Side-chain swaps in a nanobody against ribosomal protein uL16c

The target is large ribosomal subunit protein uL16c from Barbarea verna: MLSPKRTRFRKQHRGRLKGISSRGNRICFGRYALQTLEPAWITSRQIEAGRRAMTRNVRRGGKIWVRIFPDKPVTVRPAETRMGSGKGSPEYWVAVVKPGKILYEMGGVPENIARKAISIAASKMPIKTQFIISE

The starting binder is a nanobody (VHH) of 114 residues: QVQLVESGGGLVQAEGSLRLSCLVSGDYFDNAAMGWYRQAPGKQREFVARIYALGSTDYADSVRGRFTISKDNSKKTLYLQMGSLQPEDTAVYYCRLLYDSDYWGQGTQVTVSS

A model of the two together, with the target as the first chain:
Amino acid sequence: MLSPKRTRFRKQHRGRLKGISSRGNRICFGRYALQTLEPAWITSRQIEAGRRAMTRNVRRGGKIWVRIFPDKPVTVRPAETRMGSGKGSPEYWVAVVKPGKILYEMGGVPENIARKAISIAASKMPIKTQFIISE
Amino acid sequence: QVQLVESGGGLVQAEGSLRLSCLVSGDYFDNAAMGWYRQAPGKQREFVARIYALGSTDYADSVRGRFTISKDNSKKTLYLQMGSLQPEDTAVYYCRLLYDSDYWGQGTQVTVSS
Repeated sequence: MLSPKRTRFRKQHRGRLKGISSRGNRICFGRYALQTLEPAWITSRQIEAGRRAMTRNVRRGGKIWVRIFPDKPVTVRPAETRMGSGKGSPEYWVAVVKPGKILYEMGGVPENIARKAISIAASKMPIKTQFIISE
Repeated sequence: QVQLVESGGGLVQAEGSLRLSCLVSGDYFDNAAMGWYRQAPGKQREFVARIYALGSTDYADSVRGRFTISKDNSKKTLYLQMGSLQPEDTAVYYCRLLYDSDYWGQGTQVTVSS
């Protein structure tokens, strides 16, 4: 039996992962937020549509934070893509979210404006979401 | 680039049933929320029902228990099964797909008599 260089244990620093305990499910920046109630793959187009809806409905002085980033590539029909050109470029990008994830935050506006803006952003999402207010 | 075509409207007597269909062309069907809205003459368009990508649903209080929204991903078709219809349900019914823009169908007339 050789001494295989490739060990079966790749994650050696298995200490506490402090960021996994509740990161991304609490309001961090603004007073108001949009929170998921279901898991989803949210595409970059959906994320941008929600951001633009909020921007159109916020006055001067309002701030918007986008809490998700579409870092997962999705490819379609690898055989056809391979034959066409290039190296299997992703068809689109998604953010993978779990229930409780904060998608957007907003501050610097009255609640009625935030509620309207965030509800329009919610309508761009493929899953149930809720409006929440910072404590 | 995305088109929605409603069908299945018509005239039906009170307490009757009707099934609306919405055929969607385009690639967004499986990962978008979709819904039905209606507009009676002289009134604003109002929400009826919504189905999310994973199959969960919302209904307006006025139709809860009488209407059922569903979809068939393989046929790219959204459905609204309407039961126990009343004259107050008379309206043009619109299919809506929510994605990077608002996409609306042309509407289909539902008329509930007597």

The site spans two stretches of the target. One runs from E38 and P39 through the strand residues W41 and T43 to a helix carrying R45, Q46 and A49. The other runs from the helical S123 and K124 into a loop of M125, P126, I127 and K128. Numbering is sequential along each chain, so nanobody positions follow no antibody scheme. Every structure and binding outcome here comes from computation rather than experiment.

The first design makes the swap D102→N in the binder's CDR3, where the aspartate forms a salt bridge with target K124. Introduced into the binder, D102→N gives a predicted affinity that improves on the start. The asparagine still reaches K124, now through a hydrogen bond, so a neutral polar partner seems to be enough for this lysine. The contacts don't explain why it beats the charged one. This becomes the running best, and each design builds on the running best of the moment.

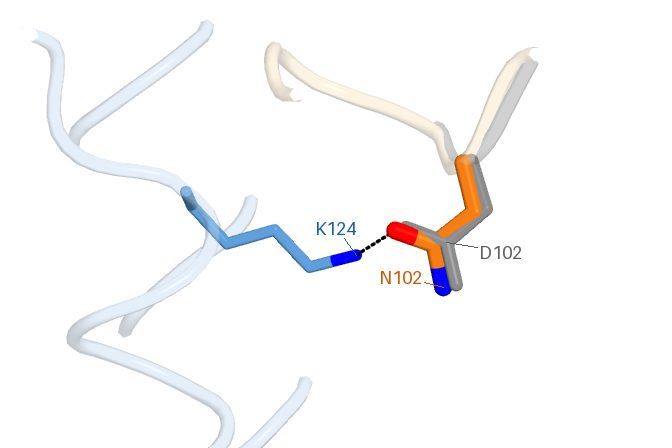
D102→N is shown beside target K124, with the old side chain in gray, the new one in orange and target residues in blue. Here and below, any dashes link polar atoms that lie close in one sampled model; some don't hold up in repeat predictions, and the text doesn't count them.

Next is Y99→V, also in CDR3. The tyrosine hydrogen bonds to target T43 and lies against R45 and Q46. So here's the deal with the Y99→V variant: it is predicted to bind far worse. No reliable bound arrangement emerges, so there are no new contacts to read. A short, branched valine probably cannot cover the surface that the ring does.

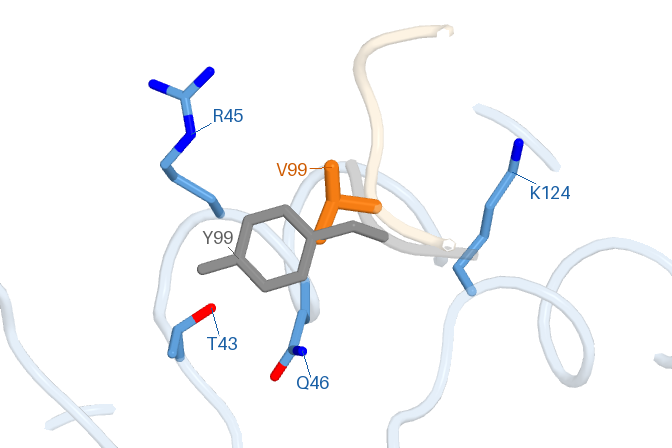
Y99→V is shown with target T43, R45, Q46 and K124.

L98→Q/Y99→F changes two neighbors. The leucine rests against target S123, and the tyrosine meets T43, R45 and Q46. In predicted binding, this variant outperforms the running best. Q98 stays against S123 and adds a hydrogen bond to its backbone, while F99 gives up the hydrogen bond to T43 but lies across T43, R45 and Q46. The tyrosine hydroxyl looks dispensable, though this design alone cannot divide the credit. Both swaps carry forward.

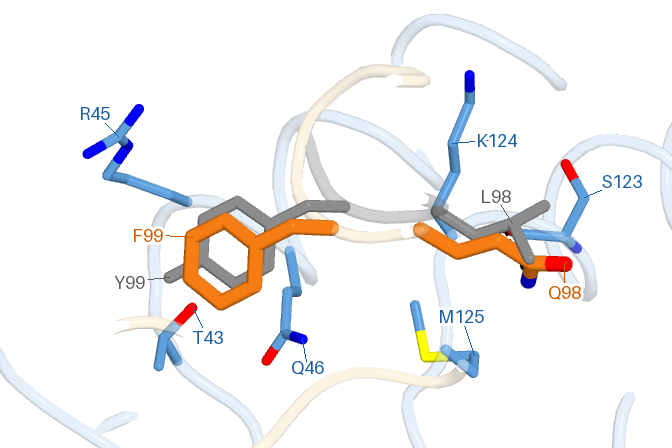
L98→Q/Y99→F is shown among target T43, R45, Q46, S123, K124 and M125.

F99→I replaces the ring covering target T43, R45 and Q46 with a branched aliphatic chain. Should this swap be made, recognition of the target is expected to deteriorate sharply. The binder can no longer be placed with confidence. Isoleucine is very hydrophobic, so the likely lesson is that this patch needs the reach and flat face of a ring as well.

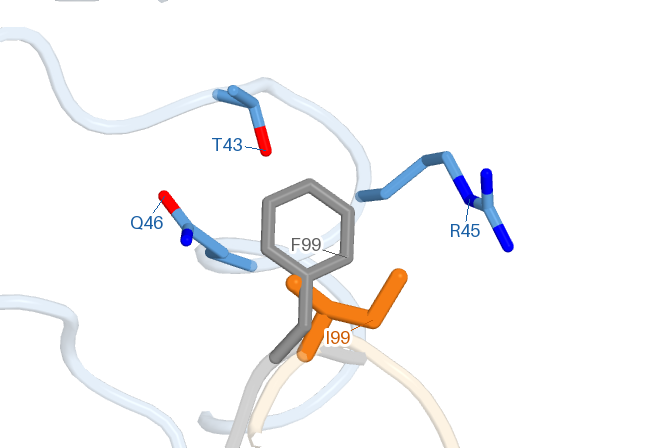
F99→I appears next to target T43, R45 and Q46.

N31→T/T57→G involves CDR1 and CDR2. Binder N31 hydrogen bonds to the backbone of target W41 and, through its own backbone, to Q46, while binder T57 only grazes target K128. This form of the binder is predicted to grip the target much less tightly, and it yields no trustworthy complex. Threonine may be too short to reach W41, and glycine may loosen CDR2, but the two effects cannot be separated.

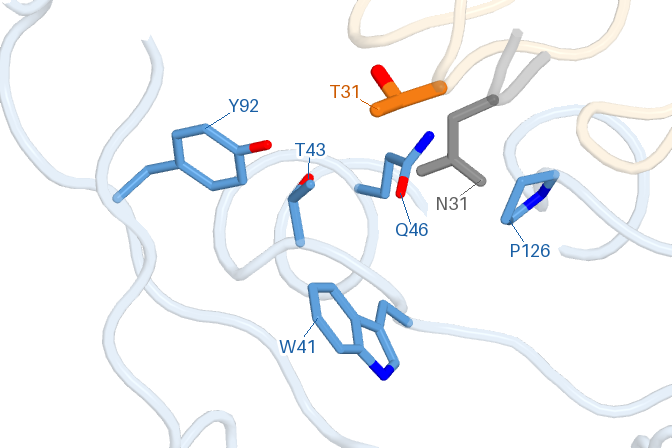
N31→T is shown with target W41, T43, Q46, Y92 and P126.

D100→E lengthens the CDR3 acid that sits against target R45 and forms a salt bridge with it. Introduced into the binder, it gives a computed affinity that is compromised. The glutamate keeps the salt bridge but loses the close packing, and binder F99 comes off target T43. The extra methylene probably forces the loop to adjust, so matching the charge is only part of the job.

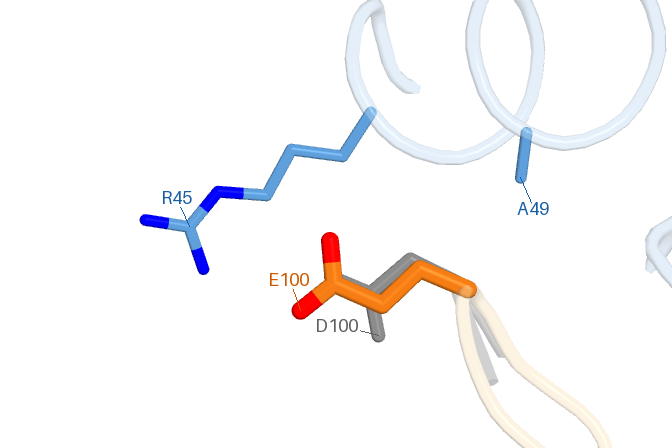
D100→E is shown beside target R45 and A49.

Q98→L restores the starting leucine, replacing a glutamine that leans on target S123 and hydrogen bonds to its backbone. Here's the deal with this one: it binds worse in the prediction. The leucine only brushes target Q46, S123 and K124. Since F99 stays in place, this isolates a contribution from Q98, plausibly the hydrogen bond that a hydrocarbon side chain cannot make.

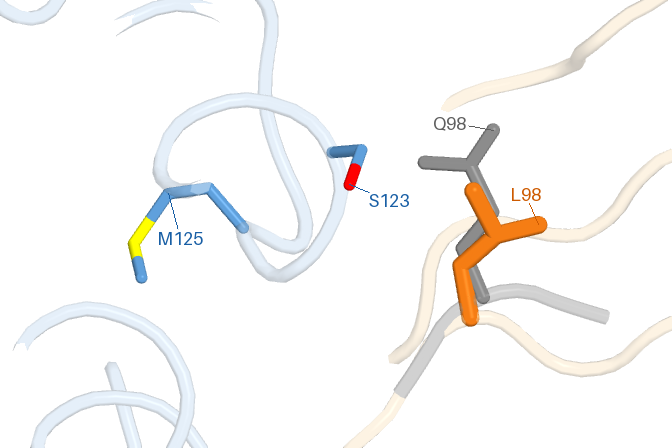
Q98→L appears with target S123 and M125.

Q98→N keeps the amide that meets target S123 but shortens its tether by one carbon. The variant's modelled binding underperforms the running best by a wide margin. Asparagine still hydrogen bonds to the S123 backbone, yet no longer nestles against that residue. The bond alone is apparently insufficient, and glutamine's length may let it bond and pack at once.

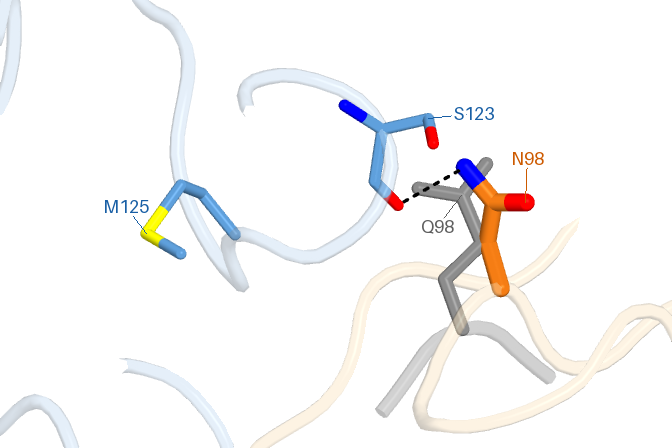
Q98→N appears with target S123 and M125.

D100→S puts a small neutral residue in place of the aspartate paired with target R45. Should it be made, predicted recognition will deteriorate badly. The serine leaves R45 and makes only glancing contact with target K124, and binder F99 again loses T43. This suggests that the aspartate both answers the arginine's charge and helps seat the neighboring ring.

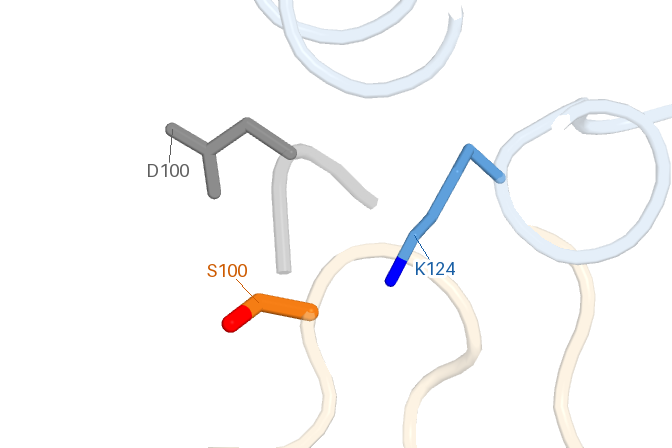
D100→S is shown near target K124, with the old binder laid onto the new pose.

Y52→M/T57→W reworks CDR2. The tyrosine lies along target P126, I127 and K128, and the threonine just reaches K128. This form is expected to grip the target far less tightly, and its position on the target is uncertain. Flexible methionine may be a poor substitute for a ring on that loop, or tryptophan may crowd the edge of the site. Either swap could be responsible.

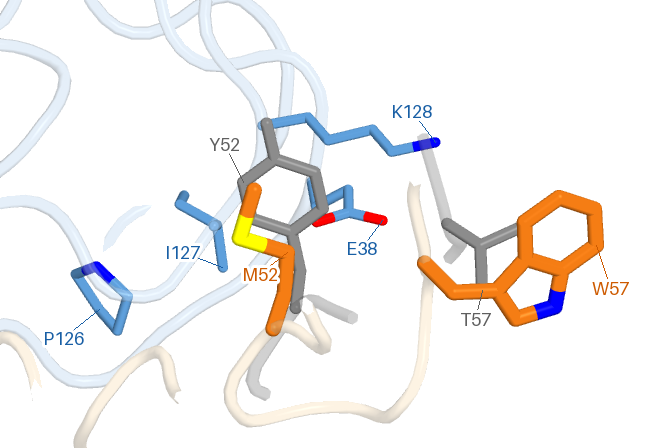
Y52→M/T57→W is shown with target E38, P126, I127 and K128.

N31→Y/Q98→N alters the asparagine bonded to target W41 and Q46, along with the glutamine at target S123. Together, these swaps give a predicted affinity that is severely compromised. No convincing binding mode turns up. Q98→N is already costly alone, so the tyrosine's share is unknown, although a bulky ring would be unlikely to reproduce asparagine's bond to W41.

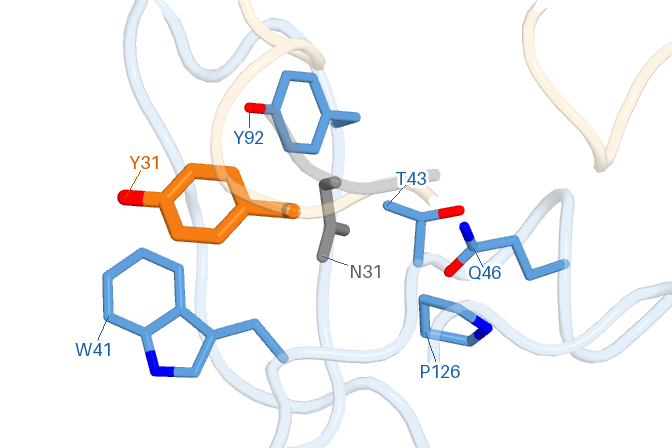
N31→Y is shown among target W41, T43, Q46, Y92 and P126.

A32→K puts a long, positive side chain in CDR1, where alanine lightly touches target P126. The deal with this variant is that it is predicted to bind much worse. The lysine merely skims target Q46 and P126, binder F99 loses T43, and binder R96 ends up near the like charge of target K124. The added bulk probably shifts the binder, and a site rich in basic residues offers a lysine little in return.

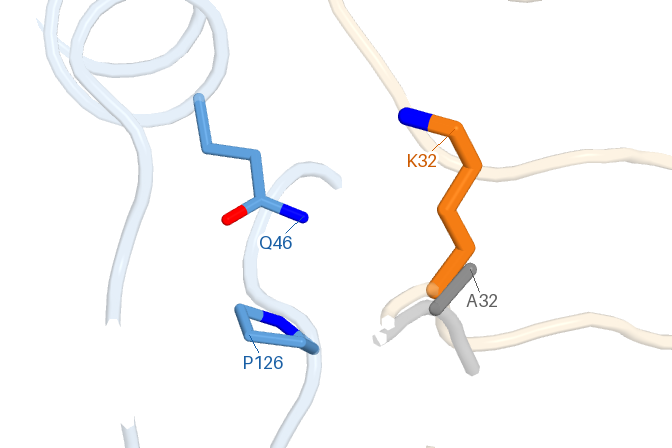
A32→K is shown beside target Q46 and P126.

D100→N keeps the size of the aspartate that packs and pairs with target R45 but removes its charge. Computed binding falls far short of the running best, with no dependable placement of the binder. Taken with the glutamate and serine results, this suggests that position 100 needs both a negative charge and a short reach. The same acid-to-amide swap helps at 102, so two salt bridges in one loop can differ greatly in value.

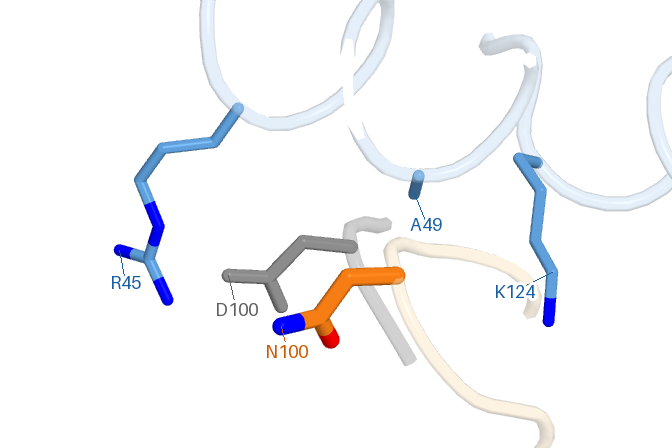
D100→N appears with target R45, A49 and K124.

R96→I changes an arginine at the base of CDR3 that has no lasting contact with the target. Should this swap be made, recognition is predicted to improve. The isoleucine has no lasting contact either, but binder T57 gains a hydrogen bond from its backbone to target K128. The effect looks indirect: removing a positive charge may ease the approach to a basic surface, or isoleucine may support the loops differently. I96 joins the running best.

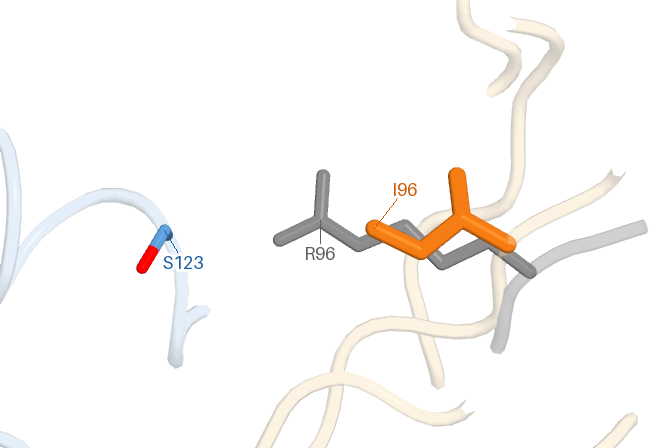
R96→I is shown with target S123.

Y28→K/Y52→F replaces two binder tyrosines. Y28 in CDR1 hydrogen bonds to target R45, and Y52 covers target P126, I127 and K128. As modelled, this form grips the target far less tightly. F52 keeps the same packing partners, but K28 puts a positive charge beside R45, and the salt bridge from binder D58 to K128 disappears. Repulsion in place of a hydrogen bond is the obvious suspect, though the missing hydroxyl at 52 cannot be cleared.

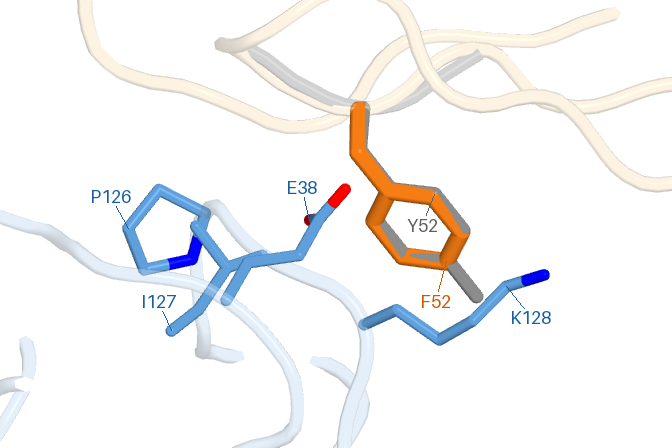
Y52→F is shown with target E38, P126, I127 and K128.

F99→L/D100→G changes both the ring over target T43, R45 and Q46 and the acid paired with R45. Introduced into the binder, the pair gives a greatly reduced predicted affinity. The complex is too uncertain to interpret. Neither swap is isolated, but the result fits the earlier costs of removing the ring or the charge, and glycine may also make CDR3 floppier.

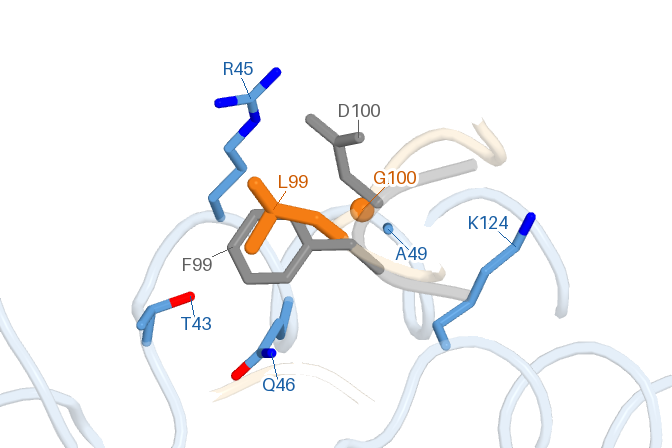
F99→L/D100→G is shown among target T43, R45, Q46, A49 and K124.

L54→V/T57→S trims two CDR2 side chains. The leucine rests on target P39, and the threonine's backbone hydrogen bonds to target K128. So here's the deal: predicted binding is about the same. V54 settles against target E38 instead, S57 only grazes K128, and binder N31 loses its packing against target P126. This edge of the interface seems to tolerate modest changes, although opposing effects could be cancelling. Neither swap is kept.

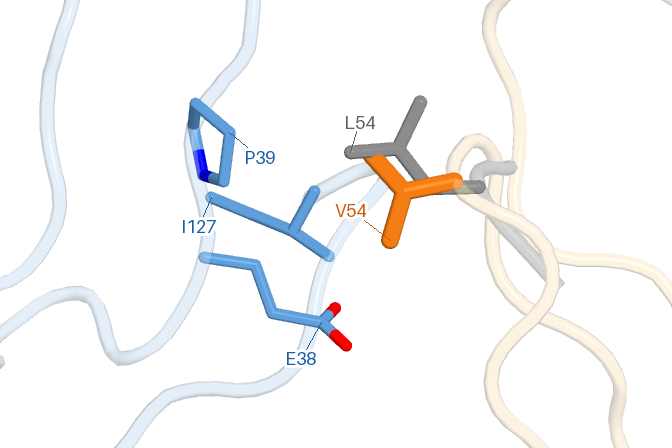
L54→V appears next to target E38, P39 and I127.

F99→W enlarges the ring that lies across target T43, R45 and Q46. The variant's predicted binding heavily underperforms the running best. Tryptophan keeps only the packing against Q46, and binder N31 comes away from target P126. With valine and isoleucine also faring poorly, the likely requirement is the particular shape of a single six-membered ring.

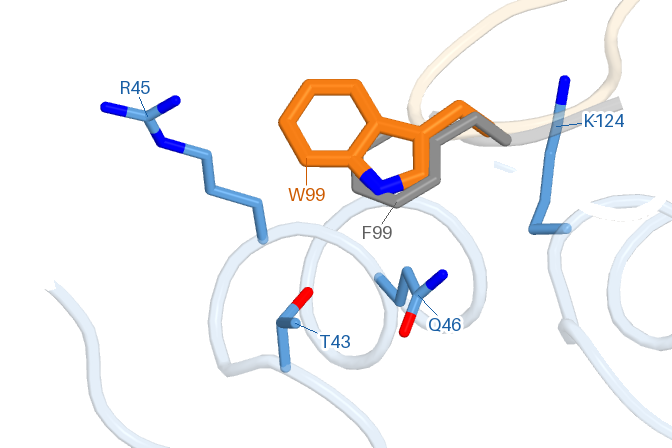
F99→W is shown with target T43, R45, Q46 and K124.

The best design overall carries R96→I/L98→Q/Y99→F/D102→N. It is predicted to bind far better than the start, and its interface is modelled with confidence.

Its sequence is: QVQLVESGGGLVQAEGSLRLSCLVSGDYFDNAAMGWYRQAPGKQREFVARIYALGSTDYADSVRGRFTISKDNSKKTLYLQMGSLQPEDTAVYYCILQFDSNYWGQGTQVTVSS

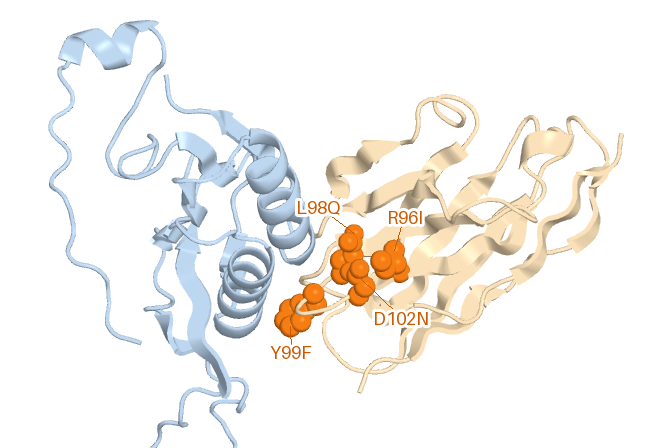
The whole final complex is shown with the target in pale blue, the binder in pale orange and the side chains that differ from the start as orange spheres.

The predictions favor, above all, a close fit around target T43, R45 and Q46. That means a single aromatic ring at binder position 99, phenylalanine in the best design, next to an aspartate at 100 that pairs with R45. They also favor glutamine at 98, asparagine over aspartate at 102, and isoleucine over arginine at 96. None of those three holds a steady target contact in the final model, so their benefit may partly lie in how they set up CDR3.

The rest of the modelled interface comes from CDR1 and CDR2. Binder Y28 hydrogen bonds to target R45, and binder N31 to target W41 and Q46. The binder's Y52 ring covers the target loop from P126 to K128, with backbone hydrogen bonds from binder A53 and T57 and a salt bridge from binder D58 securing the same loop. Binder L54 and S56 meet target P39 and E38. Keeping Y28, N31 and Y52 is the cautious choice, since they are changed only in paired swaps, while 54 and 57 appear to accept slightly smaller residues.

The predictions disfavor an aliphatic or oversized side chain at 99, a longer or neutral one at 100, leucine or a shorter amide at 98, and new positive charge facing a site that already carries R45, K124 and K128.